# A minibinder for a YraN family protein, replacement by replacement

The target is a YraN family protein from Methanomicrobiales archaeon HGW-Methanomicrobiales-4: MTAGPEYLNRRAAGYIARDLLIKQGFEVVRVAERHSTTRTGFHLIAWNDQSGVIFIRVRGSRIRRTSCSLQEELSLLCAHVLTRRYPGELQYWVRDGDTWTRYRIYAGGAVRIPEAGSDIR

The starting design is a 94-residue minibinder: HELTEEEKKQILLRALEAELEDMLESRKEKKILFDKFLRSLKRRLREAEASGASKGKIRAAADAVEIATEIIAEYFKMMDRDIAEVRRQIRALQ

Co-folded model of the target and the binder:
Amino acid sequence: MTAGPEYLNRRAAGYIARDLLIKQGFEVVRVAERHSTTRTGFHLIAWNDQSGVIFIRVRGSRIRRTSCSLQEELSLLCAHVLTRRYPGELQYWVRDGDTWTRYRIYAGGAVRIPEAGSDIR
Amino acid sequence: HELTEEEKKQILLRALEAELEDMLESRKEKKILFDKFLRSLKRRLREAEASGASKGKIRAAADAVEIATEIIAEYFKMMDRDIAEVRRQIRALQ
Repeated sequence: MTAGPEYLNRRAAGYIARDLLIKQGFEVVRVAERHSTTRTGFHLIAWNDQSGVIFIRVRGSRIRRTSCSLQEELSLLCAHVLTRRYPGELQYWVRDGDTWTRYRIYAGGAVRIPEAGSDIR
Repeated sequence: HELTEEEKKQILLRALEAELEDMLESRKEKKILFDKFLRSLKRRLREAEASGASKGKIRAAADAVEIATEIIAEYFKMMDRDIAEVRRQIRALQ
């Protein structure tokens, strides 16, 4: 049995990200993978009264067999933000083992979110 | 000792029916959560209006409600398309 398709790994990371956000005081909705990957660019919406609204795309970095590189996916996300407005910011969360690398996505590029002293703002 | 074609069909039918049940339950859950999301954005708009926020801030809050409404509608349209396809597959096996 293989480790499963890229989809299953990303789905697992999505549930972990959801649980983390809930622990941080966000309300969260997770969207189905097939609805979010090509049209909307996100897997989660998280919101609360203090931090506003965050749209999050999730990547399981350990499996890279099929679709696109990290750099390609960052470029696609910047293109999504250029052509589709969000009522909050778009973030890209890349899982590596038990750690996350997070990016804030803009039309002009992506900026890594600092990890020290802050989980989610 | 292979399964008959009828046995294979019944296994697939039960799997599709379970998938449909999961999709319908997920739809109910998502509706609740997206209604909460939209209510939160509408509340922020009302608070901006009541506090006398700038016209720019009020417009941004109103735009957020409009954009979120479109995103939610698109999501359910796609989910309902997937549900309809599963129902079609079930019907085709019966």

The site spans target strands and nearby loops. Binder helix 1 lies against hydrophobic strand residues, including Val29, Ile45, Trp47 and Val53. Helix 2 reaches toward the target's loops, meeting Arg34 and His35 at one end and Arg85 and Pro87 at the other.

All structures and effects described here are computed, and none has been confirmed by experiment. Each trial modifies the reference, meaning the best design so far, and is compared with it.

## Trial 1: E19D+A64D

Predicted binding is improved. Binder Ala64, on helix 2, only packs against target Pro87; aspartate keeps that contact and adds a salt bridge to target Arg85. Position 19, on helix 1, has no stable target contact either way. The new charge pair is the likelier explanation, though it is not tested alone. Both replacements enter the reference.

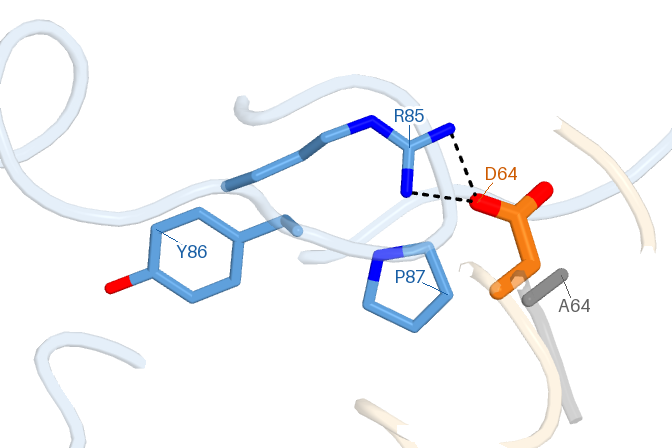
A64D beside target Arg85, Tyr86 and Pro87, with the old side chain gray, the new one orange and target residues blue. In every panel, a dashed line is a polar contact in that particular model; only those that persist from model to model count as bonds in the text.

## Trial 2: D64M+Y75E+D82I

This set is predicted to impair binding severely. Along helix 2, Met64 gives up the salt bridge to target Arg85, and Ile82 loses aspartate's salt bridge to target Arg34 and hydrogen bond to His35. Glu75 gains a hydrogen bond to the target's Ala32 backbone but drops tyrosine's packing on His35. The losses apparently outweigh that gain, and the reference stands.

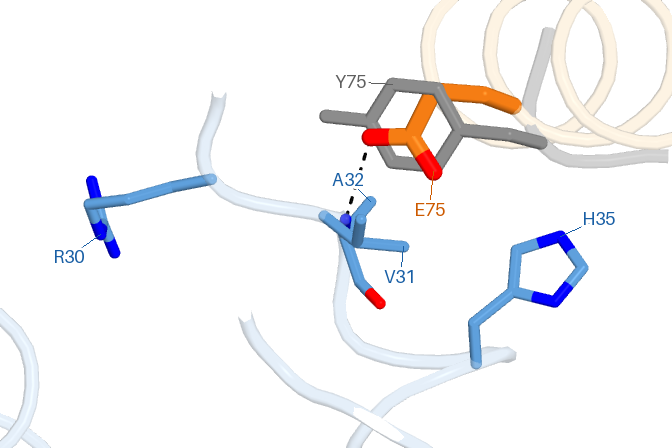
Y75E with target Arg30, Val31, Ala32 and His35.

## Trial 3: F37L+I67F+D82N

Predicted binding is sharply reduced. No reliable complex emerges, so only the old contacts can be read. Binder Phe37, on helix 1, covers target Ile45, Trp47 and Val53, while Ile67, on helix 2, rests on target Arg85 and Pro87. Shrinking one, enlarging the other and neutralizing binder Asp82 could each contribute.

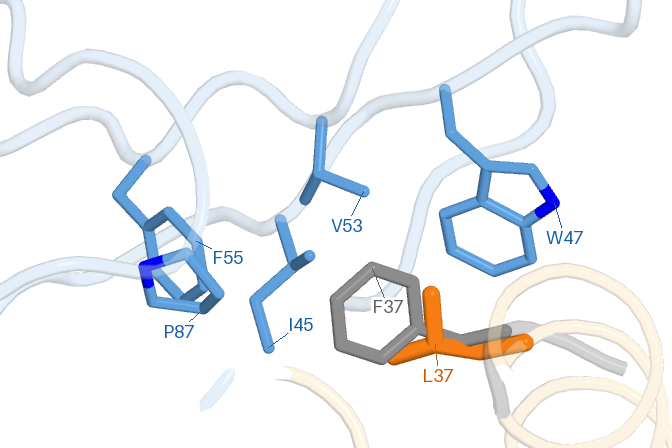
F37L with target Ile45, Trp47, Val53, Phe55 and Pro87.

## Trial 4: F37M+E74D

The pair is expected to hurt considerably. Binder Met37 still touches target Trp47 and Val53 but misses Ile45, suggesting that a flexible chain covers this patch less well than a ring. On helix 2, Asp74 is one carbon shorter than glutamate and loses the salt bridge to target Arg39. Binder Lys36 and Asp64 lose their salt bridges too.

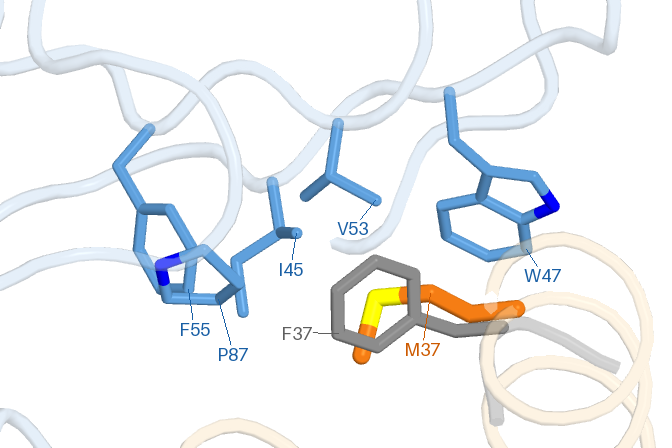
F37M with target Ile45, Trp47, Val53, Phe55 and Pro87.

## Trial 5: K57E+D64A+I71F

These helix 2 replacements are predicted to be damaging. Position 57 has no lasting target contact with either charge. Restoring Ala64 removes its salt bridge to target Arg85, although binder Asp63 takes over that partner. Phe71 adds target Val31 to isoleucine's contact with Phe42, so extra packing does not guarantee a better prediction.

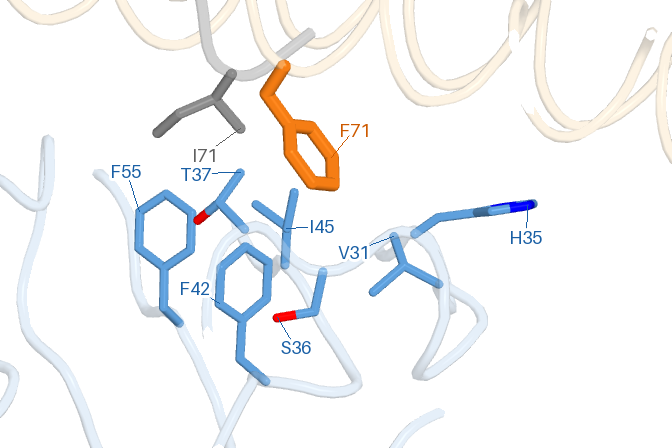
I71F with target Val31, His35, Phe42, Ile45 and Phe55.

## Trial 6: D64L+D82G

Predicted binding is greatly reduced. Binder Leu64 packs on target Val53 and Pro87 but cannot pair with Arg85. Gly82 has no side chain to engage target Arg34 or His35, and glycine tends to destabilize helices. Binder Met78 also leaves target His35, so helix 2 plausibly loses its hold on that loop.

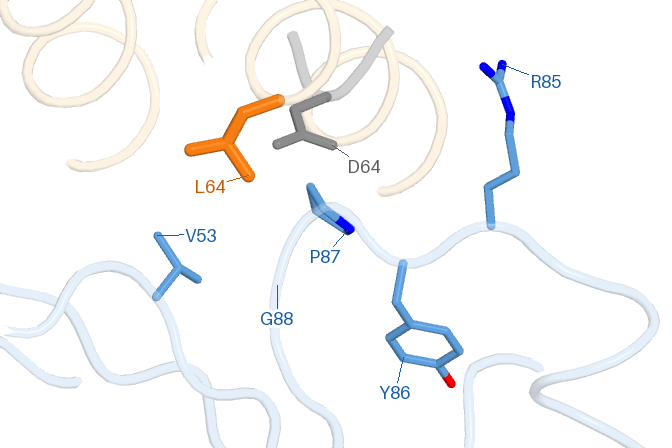
D64L with target Val53, Arg85, Tyr86, Pro87 and Gly88.

## Trial 7: F34N+I71F+D82A

The combination is predicted to be highly damaging, and its placement on the target is uncertain. On helix 1, asparagine puts a polar amide where Phe34 packed on target Val29. Binder Ala82 cannot form aspartate's polar bonds, and Phe71 adds bulk where isoleucine met target Phe42. Their shares cannot be separated.

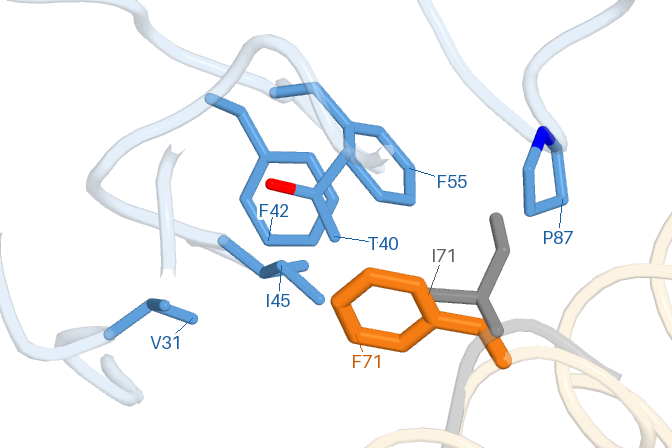
I71F, laid onto the earlier design's pose, with target Val31, Thr40, Phe42, Ile45, Phe55 and Pro87.

## Trial 8: L33I+D64A+I67V

Despite looking conservative, this set is expected to hurt badly and yields no trustworthy binding geometry. In the reference, helix 1 Leu33 rests on target Val29, while binder Asp64 and Ile67 meet target Arg85 and Pro87. Removing the charge and shortening position 67 may weaken the same spot, and beta-branched isoleucine suits a helix less well than Leu33.

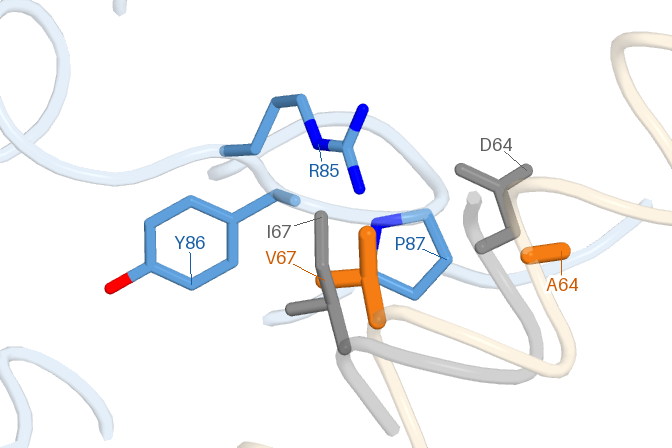
I67V and D64A with target Arg85, Tyr86 and Pro87.

## Trial 9: M78Y+D82P

Predicted binding is reduced. On helix 2, Tyr78 packs on target His35 as methionine did. Pro82 only grazes target Arg34, losing both the salt bridge and the hydrogen bond to His35. Proline also lacks the backbone NH that a helix uses, making it the likelier cause.

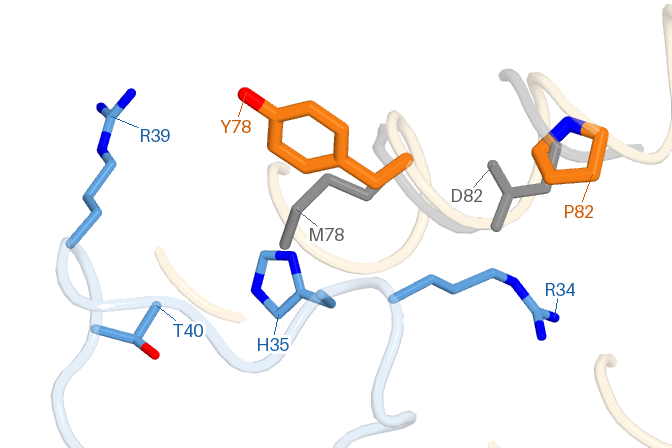
M78Y and D82P with target Arg34, His35, Arg39 and Thr40.

## Trial 10: F37L+M78F

The pair is predicted to impair binding. Binder Phe78 preserves the packing on target His35. Leu37, like methionine earlier, reaches target Trp47 and Val53 but not Ile45. Binder Phe34 picks up Ile45, apparently without making up the difference, which again hints that position 37 needs a broad side chain.

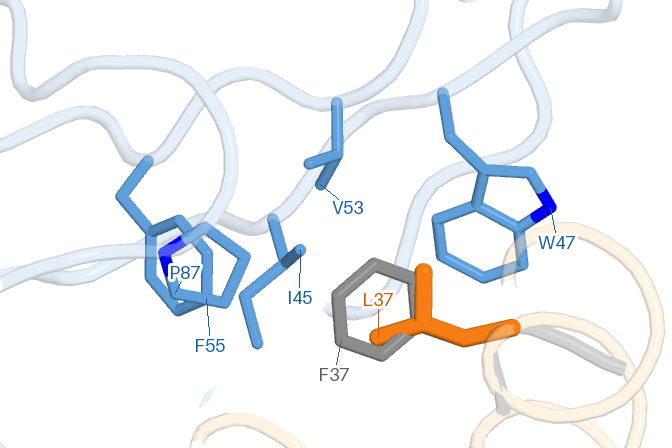
F37L with target Ile45, Trp47, Val53, Phe55 and Pro87.

## Trial 11: F34M+F37E

Predicted binding is strongly reduced, with no dependable complex to inspect. Both binder rings lay on the target's hydrophobic strands. Methionine could plausibly still cover target Val29, whereas Glu37 would bring a charge against Ile45, Trp47 and Val53. Stripping water from an unpaired carboxylate is costly, so suspicion falls mainly on F37E.

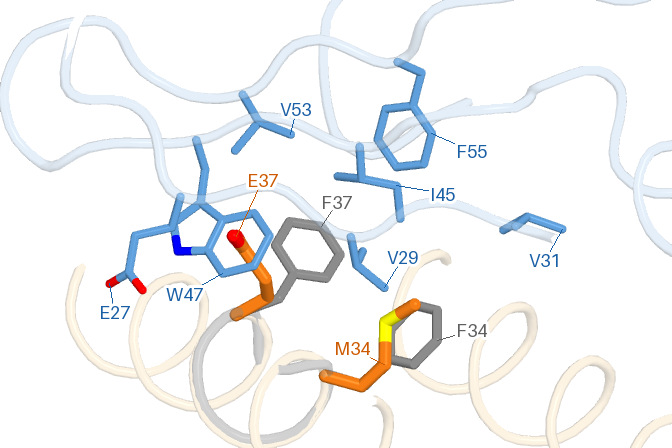
F37E and F34M, laid onto the earlier design's pose, with target Glu27, Val29, Val31, Ile45, Trp47, Val53 and Phe55.

## Trial 12: K36R+D63W

Predicted binding is essentially unchanged. On helix 1, Arg36 keeps lysine's positive charge and its salt bridge to target Glu27. On helix 2, Trp63 packs against target Arg85, which aspartate only brushed. Both positions seem accommodating, but neither replacement is carried forward.

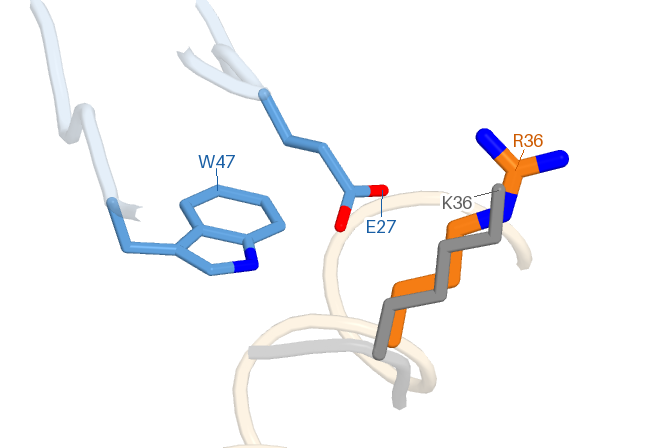
K36R with target Glu27 and Trp47.

## Trial 13: R44K+M78P

These replacements are expected to hurt. Helix 1 position 44 touches the target only lightly around Gly52, whether it is arginine or lysine. Binder Pro78 loses methionine's packing on target His35 and may distort helix 2, which is the more persuasive explanation.

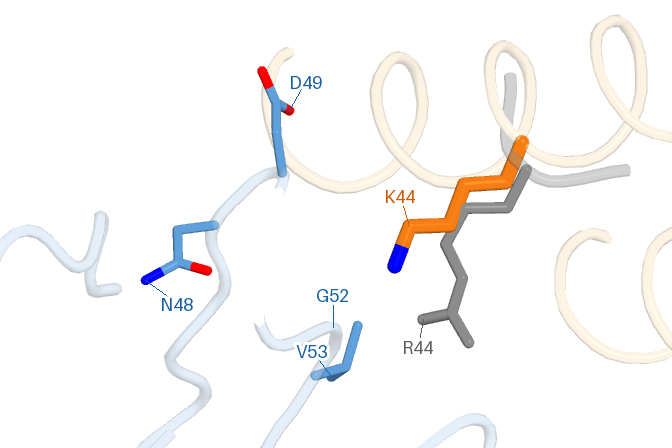
R44K with target Asn48, Asp49, Gly52 and Val53.

## Trial 14: F34L+D82Y

This pair is predicted to be advantageous. Binder Leu34 keeps target Val29 and adds Val31. Tyr82 trades aspartate's polar bonds for packing on target His35, while binder Asp19 now forms a salt bridge with target Arg34. Binder Lys36 also gains packing on target Glu27 and Trp47.

Position 82 therefore need not be acidic. Staying engaged with target His35 may matter more, although F34L could account for the gain. Both replacements join the reference.

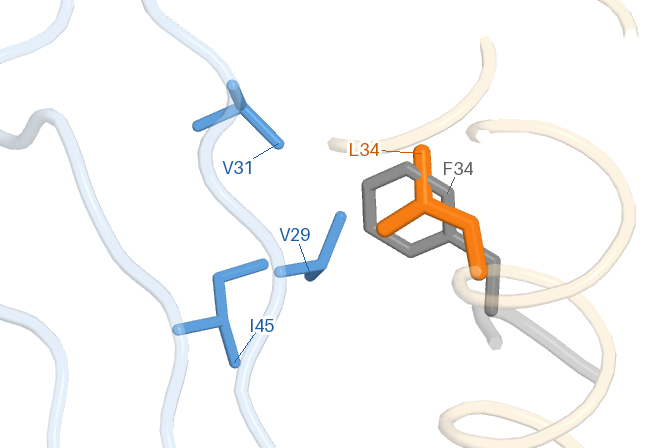
F34L with target Val29, Val31 and Ile45.

## Trial 15: D22E+K30Q

Predicted binding is much reduced. On helix 1, position 22 has no persistent target contact before or after, and Gln30 keeps lysine's hydrogen bond to the target's Arg30 backbone. Elsewhere, packing is lost on target Val31, Trp47 and Phe55. The contacts at the replaced positions do not explain so large a drop.

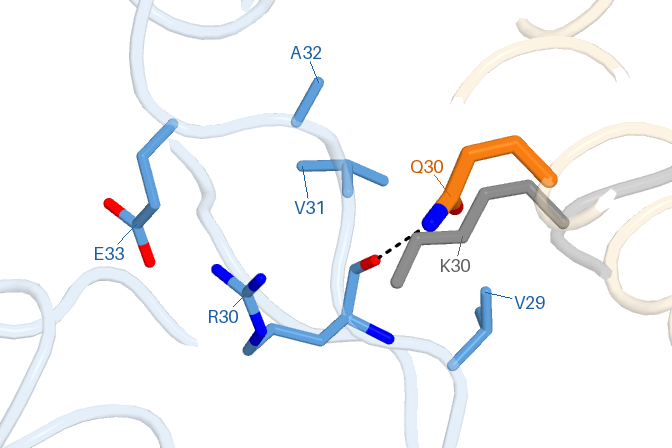
K30Q with target Val29, Arg30, Val31, Ala32 and Glu33.

## Trial 16: K30Q+M78D

The pair is predicted to be very damaging. Binder Asp78 touches target Thr38, whereas methionine in the current reference touches Ser36. Gln30 again keeps the backbone hydrogen bond, and again binder Leu34 leaves target Val31 and Lys36 leaves Trp47. The repetition suggests that lysine's charge or reach helps seat helix 1.

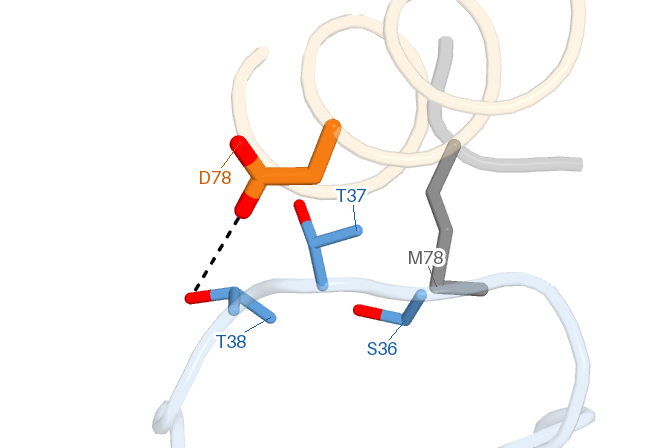
M78D with target Ser36, Thr37 and Thr38.

## Trial 17: K30E+I67M

A large reduction in binding is predicted, and the binder finds no convincing position. Its Glu30 side chain cannot donate a hydrogen bond to the target's Arg30 backbone as lysine can, and it reverses the charge. Binder Met67 may also fit differently on target Arg85 and Pro87, so the cause remains open.

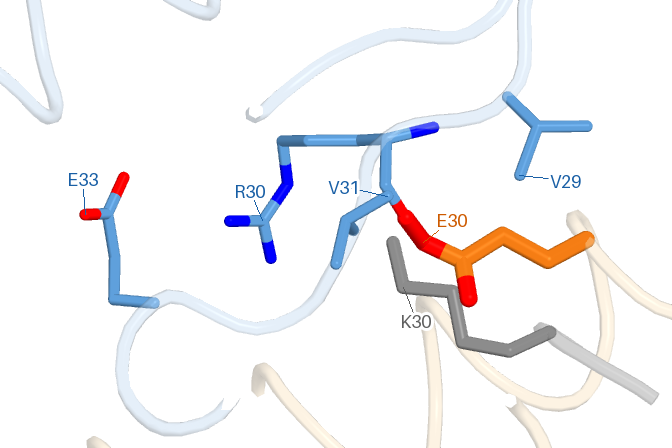
K30E with target Val29, Arg30, Val31 and Glu33.

## Trial 18: K30D+F37T+R43Y

These helix 1 replacements are predicted to impair binding heavily, leaving the bound arrangement unresolved. Asp30 removes the donor to the target's Arg30 backbone. Thr37 is probably too small and polar for the hydrophobic patch, which now includes target Phe55. Tyr43 cannot reproduce arginine's salt bridge to target Asp49.

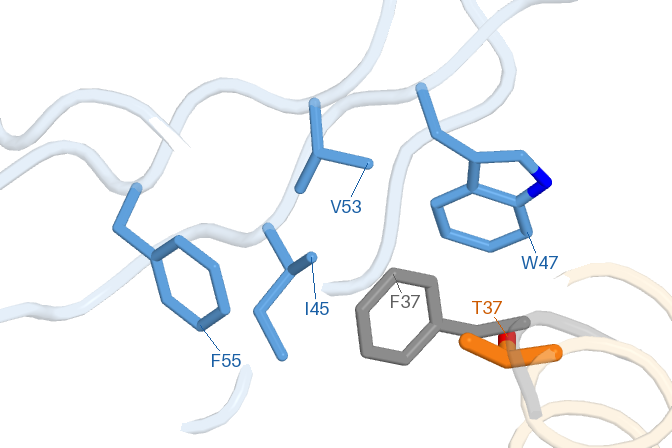
F37T, laid onto the earlier design's pose, with target Ile45, Trp47, Val53 and Phe55.

## Trial 19: D22E+K36R+I67L

Predicted binding is improved. Binder Glu22 just brushes target Arg34, Arg36 retains lysine's contacts with target Glu27 and Trp47, and Leu67 packs on target Arg85 and Pro87 as isoleucine did. Binder Asp64 even loses its salt bridge, so the contacts offer no clear explanation. Leucine's shape or helical preference may help, but no replacement is isolated. All three are kept.

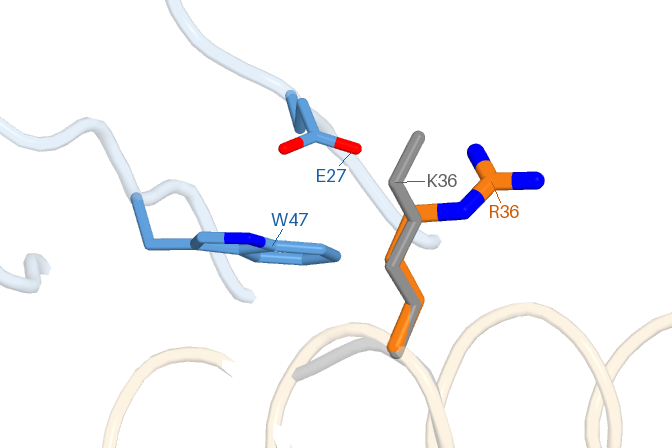
K36R with target Glu27 and Trp47.

## The final design

The overall best comes from trial 19: HELTEEEKKQILLRALEADLEEMLESRKEKKILLDRFLRSLKRRLREAEASGASKGKIRAAADDVELATEIIAEYFKMMDRYIAEVRRQIRALQ

It carries E19D+D22E+F34L+K36R+A64D+I67L+D82Y. Its interface is modelled with confidence, and predicted binding is greatly improved over the start.

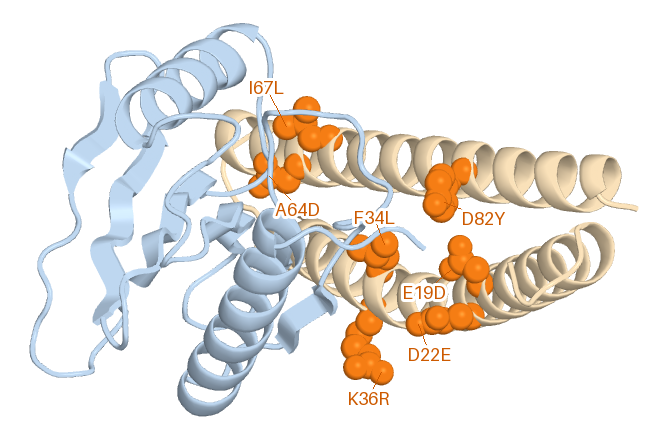
The whole final complex, with the target pale blue, the binder pale orange and side chains that differ from the start as orange spheres.

## What this target wants from a binder

Because replacements always came in groups, these preferences are inferences. On helix 1, the predictions favor phenylalanine at 37 over target Ile45, Trp47, Val53 and Phe55, with leucines at 33 and 34 on target Val29 and Val31. They also favor lysine at 30 against the target's Arg30 backbone; every variant without it fares much worse. Around this core, a positive residue at 36 pairs with target Glu27, binder Arg43 with target Asp49, and binder Asp19 with target Arg34.

On helix 2, the predictions favor leucine at 67 and isoleucine at 71 for the surface around target Pro87 and Phe42. Glutamate at 74 reaches a target arginine, Arg84 in the final model, and tyrosines at 75 and 82 cover target Val31 and His35. Aspartate is favored at 64, although its salt bridge does not persist, and no variant replacing Met78 does better.

The changes to avoid, by these predictions, are a smaller or charged residue at 37, an amide or acid at 30, a nonpolar residue at 64, phenylalanine at 71, proline or glycine within helix 2, and anything at 82 that lets go of target His35.